# Fitting a nanobody to a CBS domain-containing protein

The surface this nanobody covers combines one face of a helix, neighboring loops rich in acidic residues, and a short stretch of strand. It belongs to a CBS domain-containing protein from Bacillales.

Target sequence: MAVIEEVMTRSVETCSPSSSVIEVAKKMKELDVGVMPLEEGNQLVGLVTDRDIVINGLAEKETGDFKARDVMTKDPECVHPDTDINEAFNLMSEKQIRRLPVVDQNNQLAGIVSIGDLAVKLNENRESGDALDQISRPAKPEK

Starting nanobody: EVQLVESGGGVVQPGGSLRLSCVASRITVSLSSNAWYRQTPGNQRDWLATILRNGSTLYADSVKGRFTVSRDNAKNTVYLQMNSLRPEDTALYYCRDTRRGYWGQGTLVTVSS

The two are predicted to dock like this:
């Protein structure tokens, strides 16, 4: 079976839950991502999306300042590097999650995976079962 | 330290039913997602079912409608109810803690034809 480790992105930047949302937003812009994992004490503690910042930013106009922990999803859904990609795909589809943190046995961030990466890998696995399709396969679609 | 112990495997006729149990120690099943996998002879291990922390369940297409995963938090136990068993369901069945990747030892199910 194909596992999450085969498709996950390993070089994942994080922020502290004590980071300002401005700092988080700047990192999202710099990295061209819509999600930022939050770590504290080498542990994954939450996720912040650009949607979280916008929605809570509107609610917080009058206060002017808040931290990543104030808008984060606490205890987010996660998978392990050895999780089957079919399981992860079904989890992400059921929960309508586009990106899923991957944690090791110590709850330390090992990577991140997108539902698009899983869909591509699942399609490759079906096509690899067809020897003719394997021989004639064009370049893989871009993510 | 963490142990997952499967039981309930055995020999059953086609069309029969079995309930597998997975008793956890040193980990609380209600605080994690729990899955069942199986490995058939000559093949890779296949995912079957997962029960999430919130109680939602997920199933592979091959077993949907025949298998049901459940959990008894008081007994720290995860179950797989298998109905309408077929010879192709003959396999070694594993339970797993999906967040940390712990595996049980497996319990053998044989569906004789």

The structures here are computed, so every effect on binding is a prediction, not a measurement. Residues are numbered sequentially along each chain, without an antibody scheme. Each step mutates the binder's best design so far, called the reference, and mutations carry forward only where stated.

## Step 1

Problem: In CDR2, Leu52 rests against target Leu91 and Lys95, and Leu58 against target Asn90, Leu91 and Glu94. What follows from changing leucine 52 to methionine and leucine 58 to threonine?

Solution: The variant ranks far lower. Met52 adds target Glu77 to its contacts, but Thr58 keeps only Glu94. Thinner coverage of the helix may be the cost, though neither mutation is isolated.

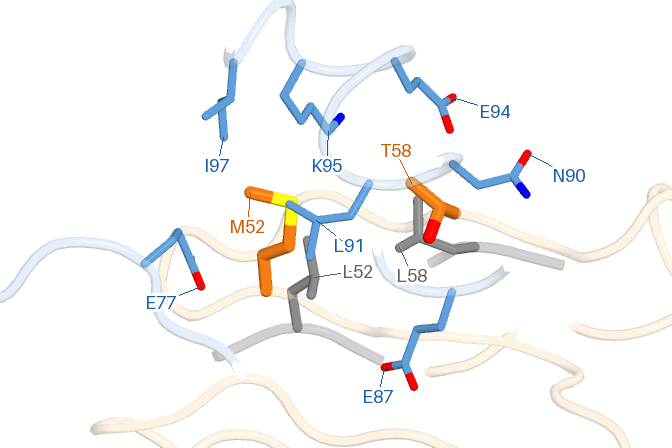
Leucine 52 to methionine and leucine 58 to threonine near target Leu91, Glu94 and Lys95, with old side chains gray, new ones orange and target residues blue. In every panel, a dashed line is a polar contact in that particular model; some don't hold up in repeat predictions, and the text doesn't count them.

## Step 2

Problem: Thr50 hydrogen-bonds to target Glu87, Arg99 lies against target Cys78 and Val103, and Arg100 bonds to target His80 and Gln105. What about threonine 50 to glutamate, arginine 99 to histidine and arginine 100 to leucine?

Solution: The calculation strongly disfavors them. It gives no reliable placement of the binder, so contacts cannot explain why. Removing two positive charges and adding a negative one plausibly suits this acidic surface poorly.

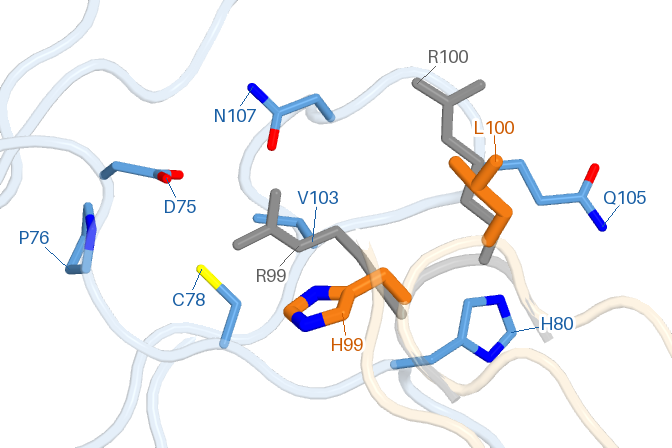
Arginine 99 to histidine and arginine 100 to leucine, overlaid on the reference pose near target Cys78, His80 and Gln105.

## Step 3

Problem: Binder Leu52 and Leu58 cover the helix, while Thr98 in CDR3 only grazes target Val79, His80, Thr83 and Glu87. What if threonine 98 to serine accompanies leucine 52 to methionine and leucine 58 to threonine?

Solution: Predicted affinity is lower. Ser98 hydrogen-bonds to target Glu87 and the His80 backbone, while Thr58 touches only target Asn90. The loss is smaller than in step 1, suggesting that serine helps.

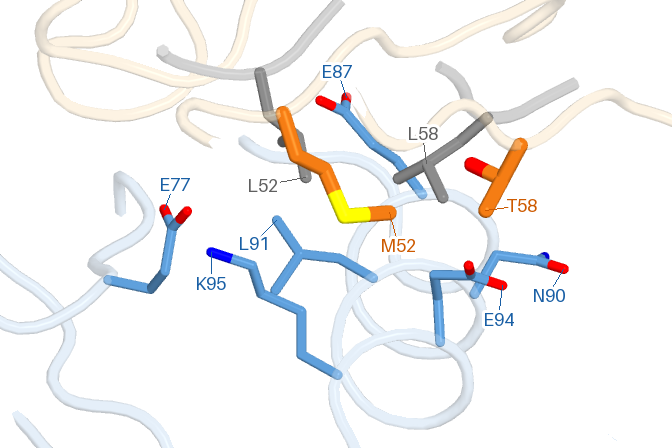
Leucine 52 to methionine and leucine 58 to threonine beside target Asn90, Leu91 and Glu94.

## Step 4

Problem: Asn54 brushes target Lys95, and Thr98 sits loosely by target Glu87. How do asparagine 54 to aspartate and threonine 98 to serine fare?

Solution: The pair ranks higher, and both enter the reference. Asp54 forms a salt bridge with target Lys95, and Ser98 hydrogen-bonds to target Glu87. Binder Arg96 and Trp103 also gain bonds to target Thr83 and Asp82, respectively. Turning loose contacts into specific polar pairs probably helps, though the credit cannot be divided.

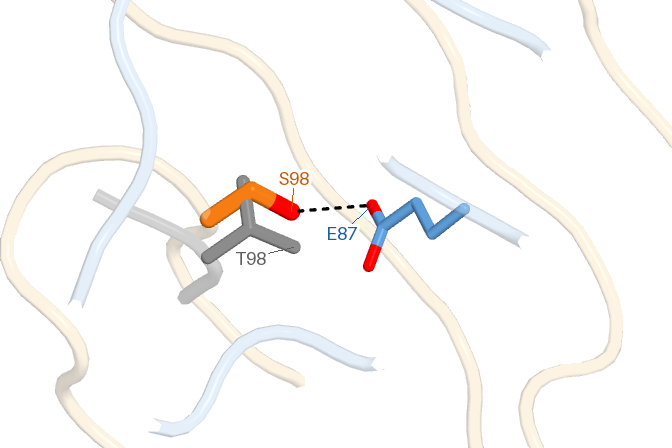
Threonine 98 to serine beside target Glu87.

## Step 5

Problem: Leu58 spans target Asn90, Leu91 and Glu94, and Ser98 bonds to target Glu87. What do leucine 58 to asparagine and serine 98 to threonine do?

Solution: They come out far behind in the prediction. Thr98 keeps the bond and adds contacts with target Val79 and His80, but Asn58 reaches only target Asn90. Lost helix packing is a likely contributor.

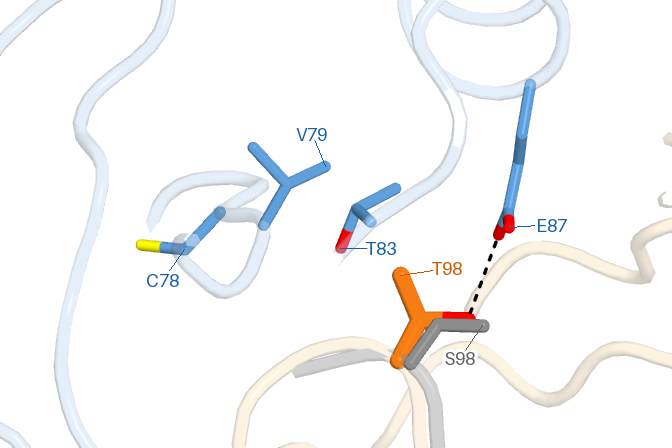
Serine 98 to threonine near target Val79, Thr83 and Glu87.

## Step 6

Problem: Thr50 bonds to target Glu87, and Asp54 pairs with target Lys95. What comes of threonine 50 to tyrosine with aspartate 54 to glutamine?

Solution: This design ranks far lower, and its modelled position is too uncertain for contacts to be read. Tyrosine may be too bulky against the helix, and neutral glutamine cannot form a salt bridge.

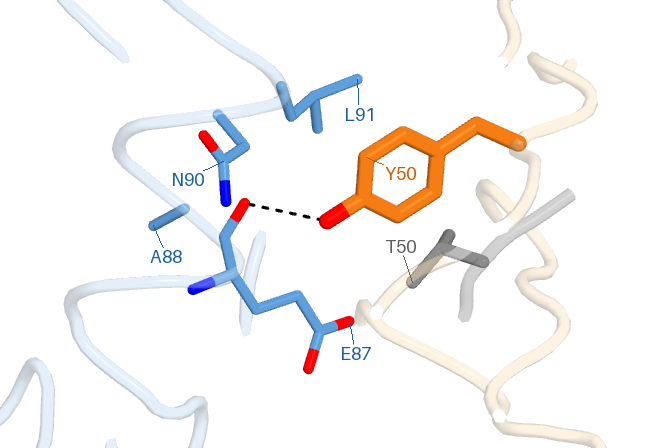
Threonine 50 to tyrosine near target Glu87, Asn90 and Leu91.

## Step 7

Problem: With Leu58 lying across target Asn90, Leu91 and Glu94, what does leucine 58 to asparagine do alone?

Solution: Predicted affinity is much lower. Asn58 again touches only target Asn90, and several contacts elsewhere disappear. This mutation suffices for a loss like that of step 5, probably because the polar amide covers too little of the helix.

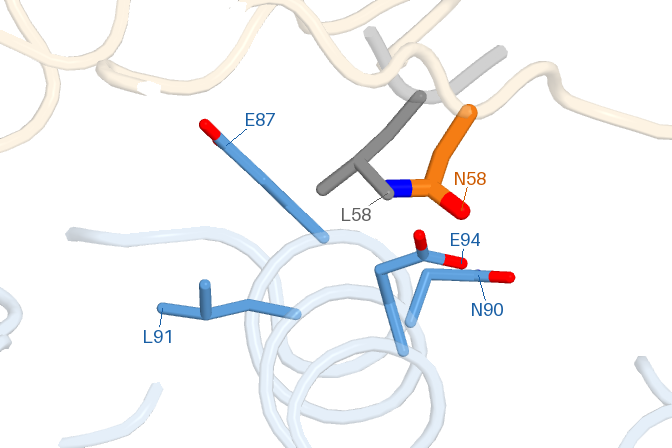
Leucine 58 to asparagine beside target Asn90, Leu91 and Glu94.

## Step 8

Problem: Arg53 forms salt bridges with target Asp75 and Glu77, while Arg99 engages target Asp75, Cys78 and Asn107. How does the design respond to arginine 53 to methionine and arginine 99 to isoleucine?

Solution: It is heavily disfavored by the calculation. Met53 finds no lasting partner, and Ile99 only skims the surface around target Cys78. These nonpolar side chains cannot replace the salt bridges and hydrogen bonds, which likely explains the drop.

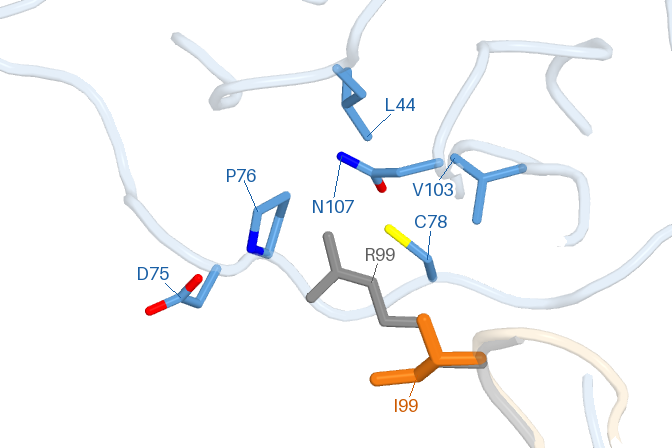
Arginine 99 to isoleucine near target Asp75, Cys78 and Asn107.

## Step 9

Problem: Ser33 in CDR1 scarcely reaches target Glu77, and Leu52 and Leu58 both touch target Leu91. What happens with serine 33 to threonine, leucine 52 to methionine and leucine 58 to threonine?

Solution: The trio comes out ahead in the prediction and joins the reference. Thr33 hydrogen-bonds to target Glu77, Met52 stretches over target Glu77, Leu91, Glu94 and Lys95, and Thr58 touches both target Asn90 and Glu94. The same CDR2 pair lost in steps 1 and 3, so its value seems to depend on its surroundings, which now include Thr33 and Asp54.

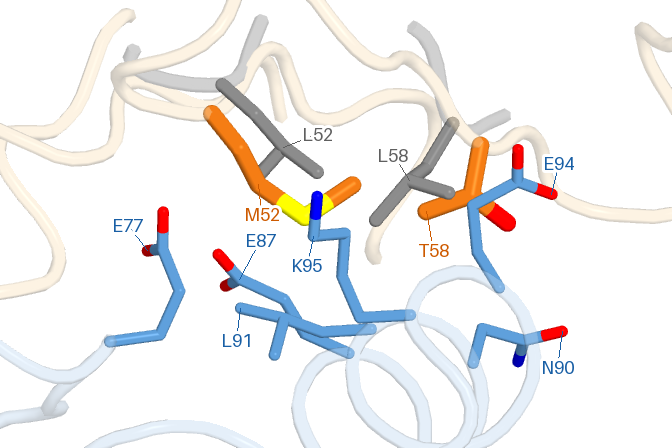
Leucine 52 to methionine and leucine 58 to threonine among target Glu77, Asn90, Leu91 and Glu94.

## Step 10

Problem: Thr57 grazes target Glu94, Ser98 bonds to target His80, Thr83 and Glu87, and Tyr102 leans on target Gln105. What about threonine 57 to alanine, serine 98 to asparagine and tyrosine 102 to threonine?

Solution: The variant ranks much lower. No dependable arrangement of the complex emerges, so the cause is uncertain. Asparagine may not fit where serine does.

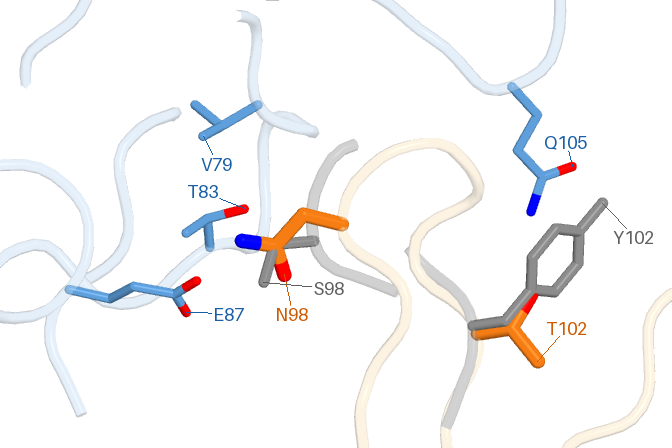
Serine 98 to asparagine and tyrosine 102 to threonine, overlaid on the reference pose near target Thr83, Glu87 and Gln105.

## Step 11

Problem: Ser98 and Tyr102 hold those same partners, and Arg99 contacts target Pro76, Cys78 and Asn107. Where do serine 98 to leucine, arginine 99 to lysine and tyrosine 102 to leucine leave the design?

Solution: It falls far behind in the prediction. Leu98 presses on target Val79 and Glu87 without serine's hydrogen bonds, and Leu102 loses hold of the target. Lys99 gains a salt bridge to target Asp75, apparently too little compensation.

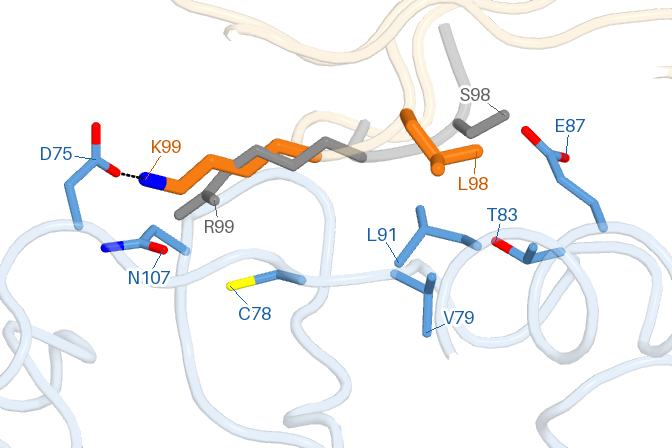
Serine 98 to leucine and arginine 99 to lysine near target Asp75, Val79 and Glu87.

## Step 12

Problem: Thr57 makes glancing contact with target Glu94. What is the effect of threonine 57 to glutamine?

Solution: Predicted affinity is about unchanged, and the reference keeps threonine. Gln57 touches target Glu94 just as lightly, suggesting a peripheral position.

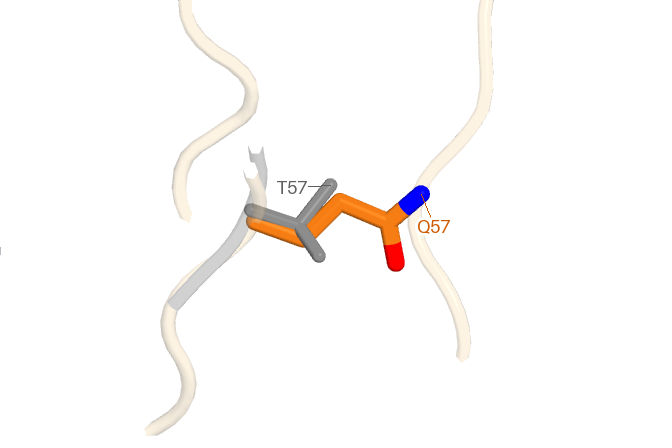
Threonine 57 to glutamine, with no target residue near enough to draw.

## Step 13

Problem: Asp54 pairs with target Lys95 but lies near the like-charged Glu77. Tyr59 brushes target Asn90, and Arg99 bonds to target Pro76 and Asn107. What results from aspartate 54 to glycine, tyrosine 59 to histidine and arginine 99 to valine?

Solution: The calculation disfavors the combination. Gly54 and His59 make no stable contact, and Val99 only grazes the target. The lost polar pairs probably outweigh any relief from charge repulsion.

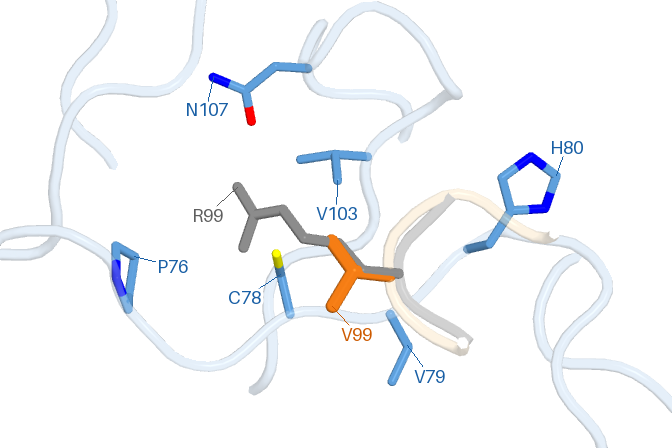
Arginine 99 to valine near target Pro76, Cys78 and Asn107.

## Step 14

Problem: Leu31 in CDR1 has no consistent contact with the target. How does leucine 31 to glycine fare?

Solution: It ranks higher and enters the reference. Gly31 has no partner either, but Thr50 now nestles against target Glu87, and Arg53 against target Glu77. Glycine may let the loops settle differently, though direct contacts do not explain the gain.

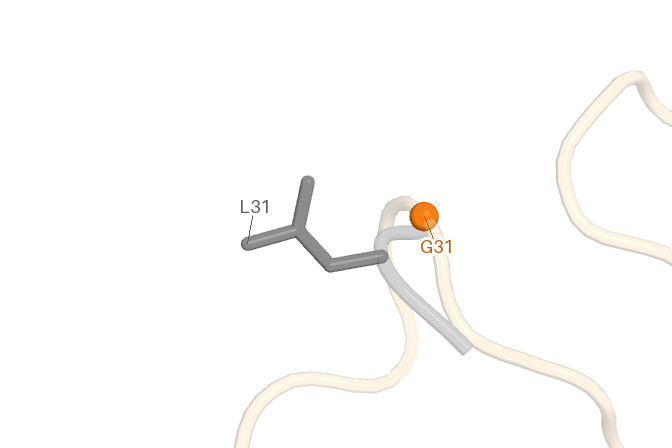
Leucine 31 to glycine, with no target residue within drawing range.

## Step 15

Problem: Met52 covers target Glu77, Leu91, Glu94 and Lys95, Arg53 contacts target Glu77, and Arg100 skims target His80 and Gln105. What follows from methionine 52 to serine, arginine 53 to asparagine and arginine 100 to glutamate?

Solution: The variant ranks about level, so the reference stands. Ser52 keeps only target Lys95, but Asn53 adds hydrogen bonds to target Asp75 and Lys95, and the Glu100 backbone bonds to target Gln105. New polar contacts may offset the lost packing.

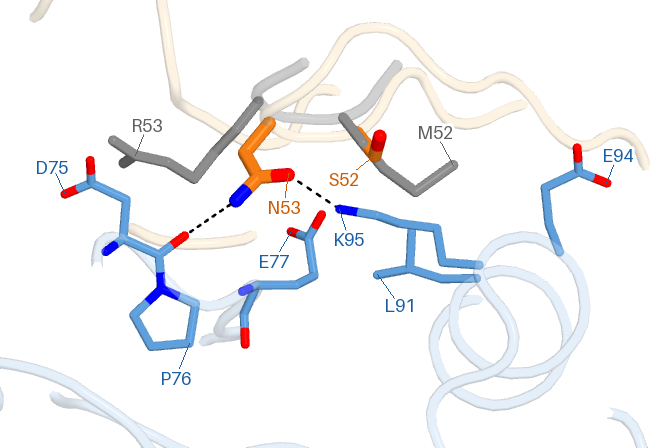
Methionine 52 to serine and arginine 53 to asparagine near target Asp75, Glu77 and Lys95.

## Step 16

Problem: Thr33 bonds to target Glu77, and Arg99 contacts target Pro76, Cys78 and Asn107. What do threonine 33 to serine and arginine 99 to tyrosine bring?

Solution: Predicted affinity is far lower. Ser33 loses its bond. Tyr99 lies on target Cys78 and Val103 and still bonds to Asn107, but not to the Pro76 backbone. Either missing bond could contribute.

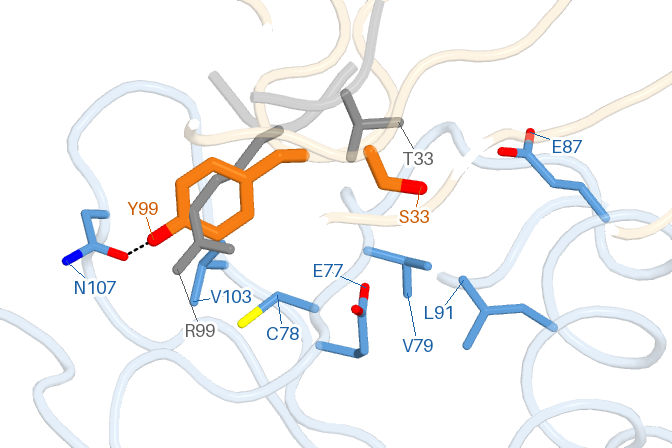
Threonine 33 to serine and arginine 99 to tyrosine near target Glu77, Cys78 and Asn107.

## What this target wants

The best design comes from step 14 and ranks far higher than the start. It carries Gly31, Thr33, Met52, Asp54, Thr58 and Ser98.

Final nanobody: EVQLVESGGGVVQPGGSLRLSCVASRITVSGSTNAWYRQTPGNQRDWLATIMRDGSTTYADSVKGRFTVSRDNAKNTVYLQMNSLRPEDTALYYCRDSRRGYWGQGTLVTVSS

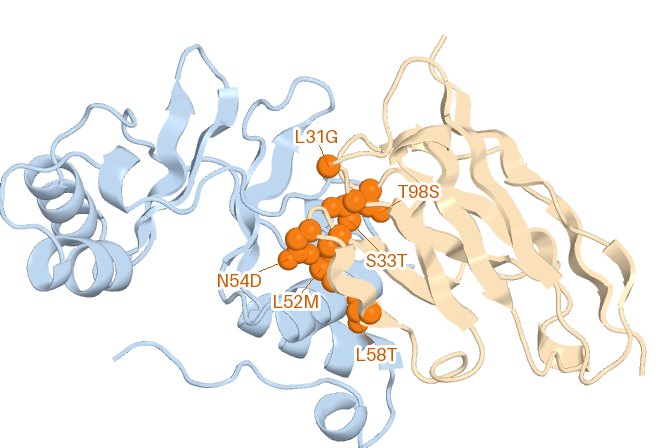
The final complex, with the target pale blue, the binder pale orange and side chains that differ from the start as orange spheres.

The predictions favor hydroxyl groups around target Glu87, supplied by binder Tyr37, Thr50 and Ser98, with Trp47 packed alongside. Serine at 98 also bonds through its backbone to target His80 and Thr83. Toward the edge, they favor Thr33 facing target Glu77, acidic Asp54 facing target Lys95, and Arg99 reaching target Pro76, Cys78 and Asn107.

Along the helix, favored designs have a residue at binder position 58 that touches both target Asn90 and Glu94: leucine, or threonine in suitable surroundings. Position 52 supplies hydrophobic packing, although polar contacts nearby may substitute. Glycine is preferred to leucine at 31, away from the interface.

The calculations argue against asparagine at binder position 58. They also disfavor designs with larger residues at 50 or 98, or without Arg99, though those mutations always come with others and their individual costs remain uncertain.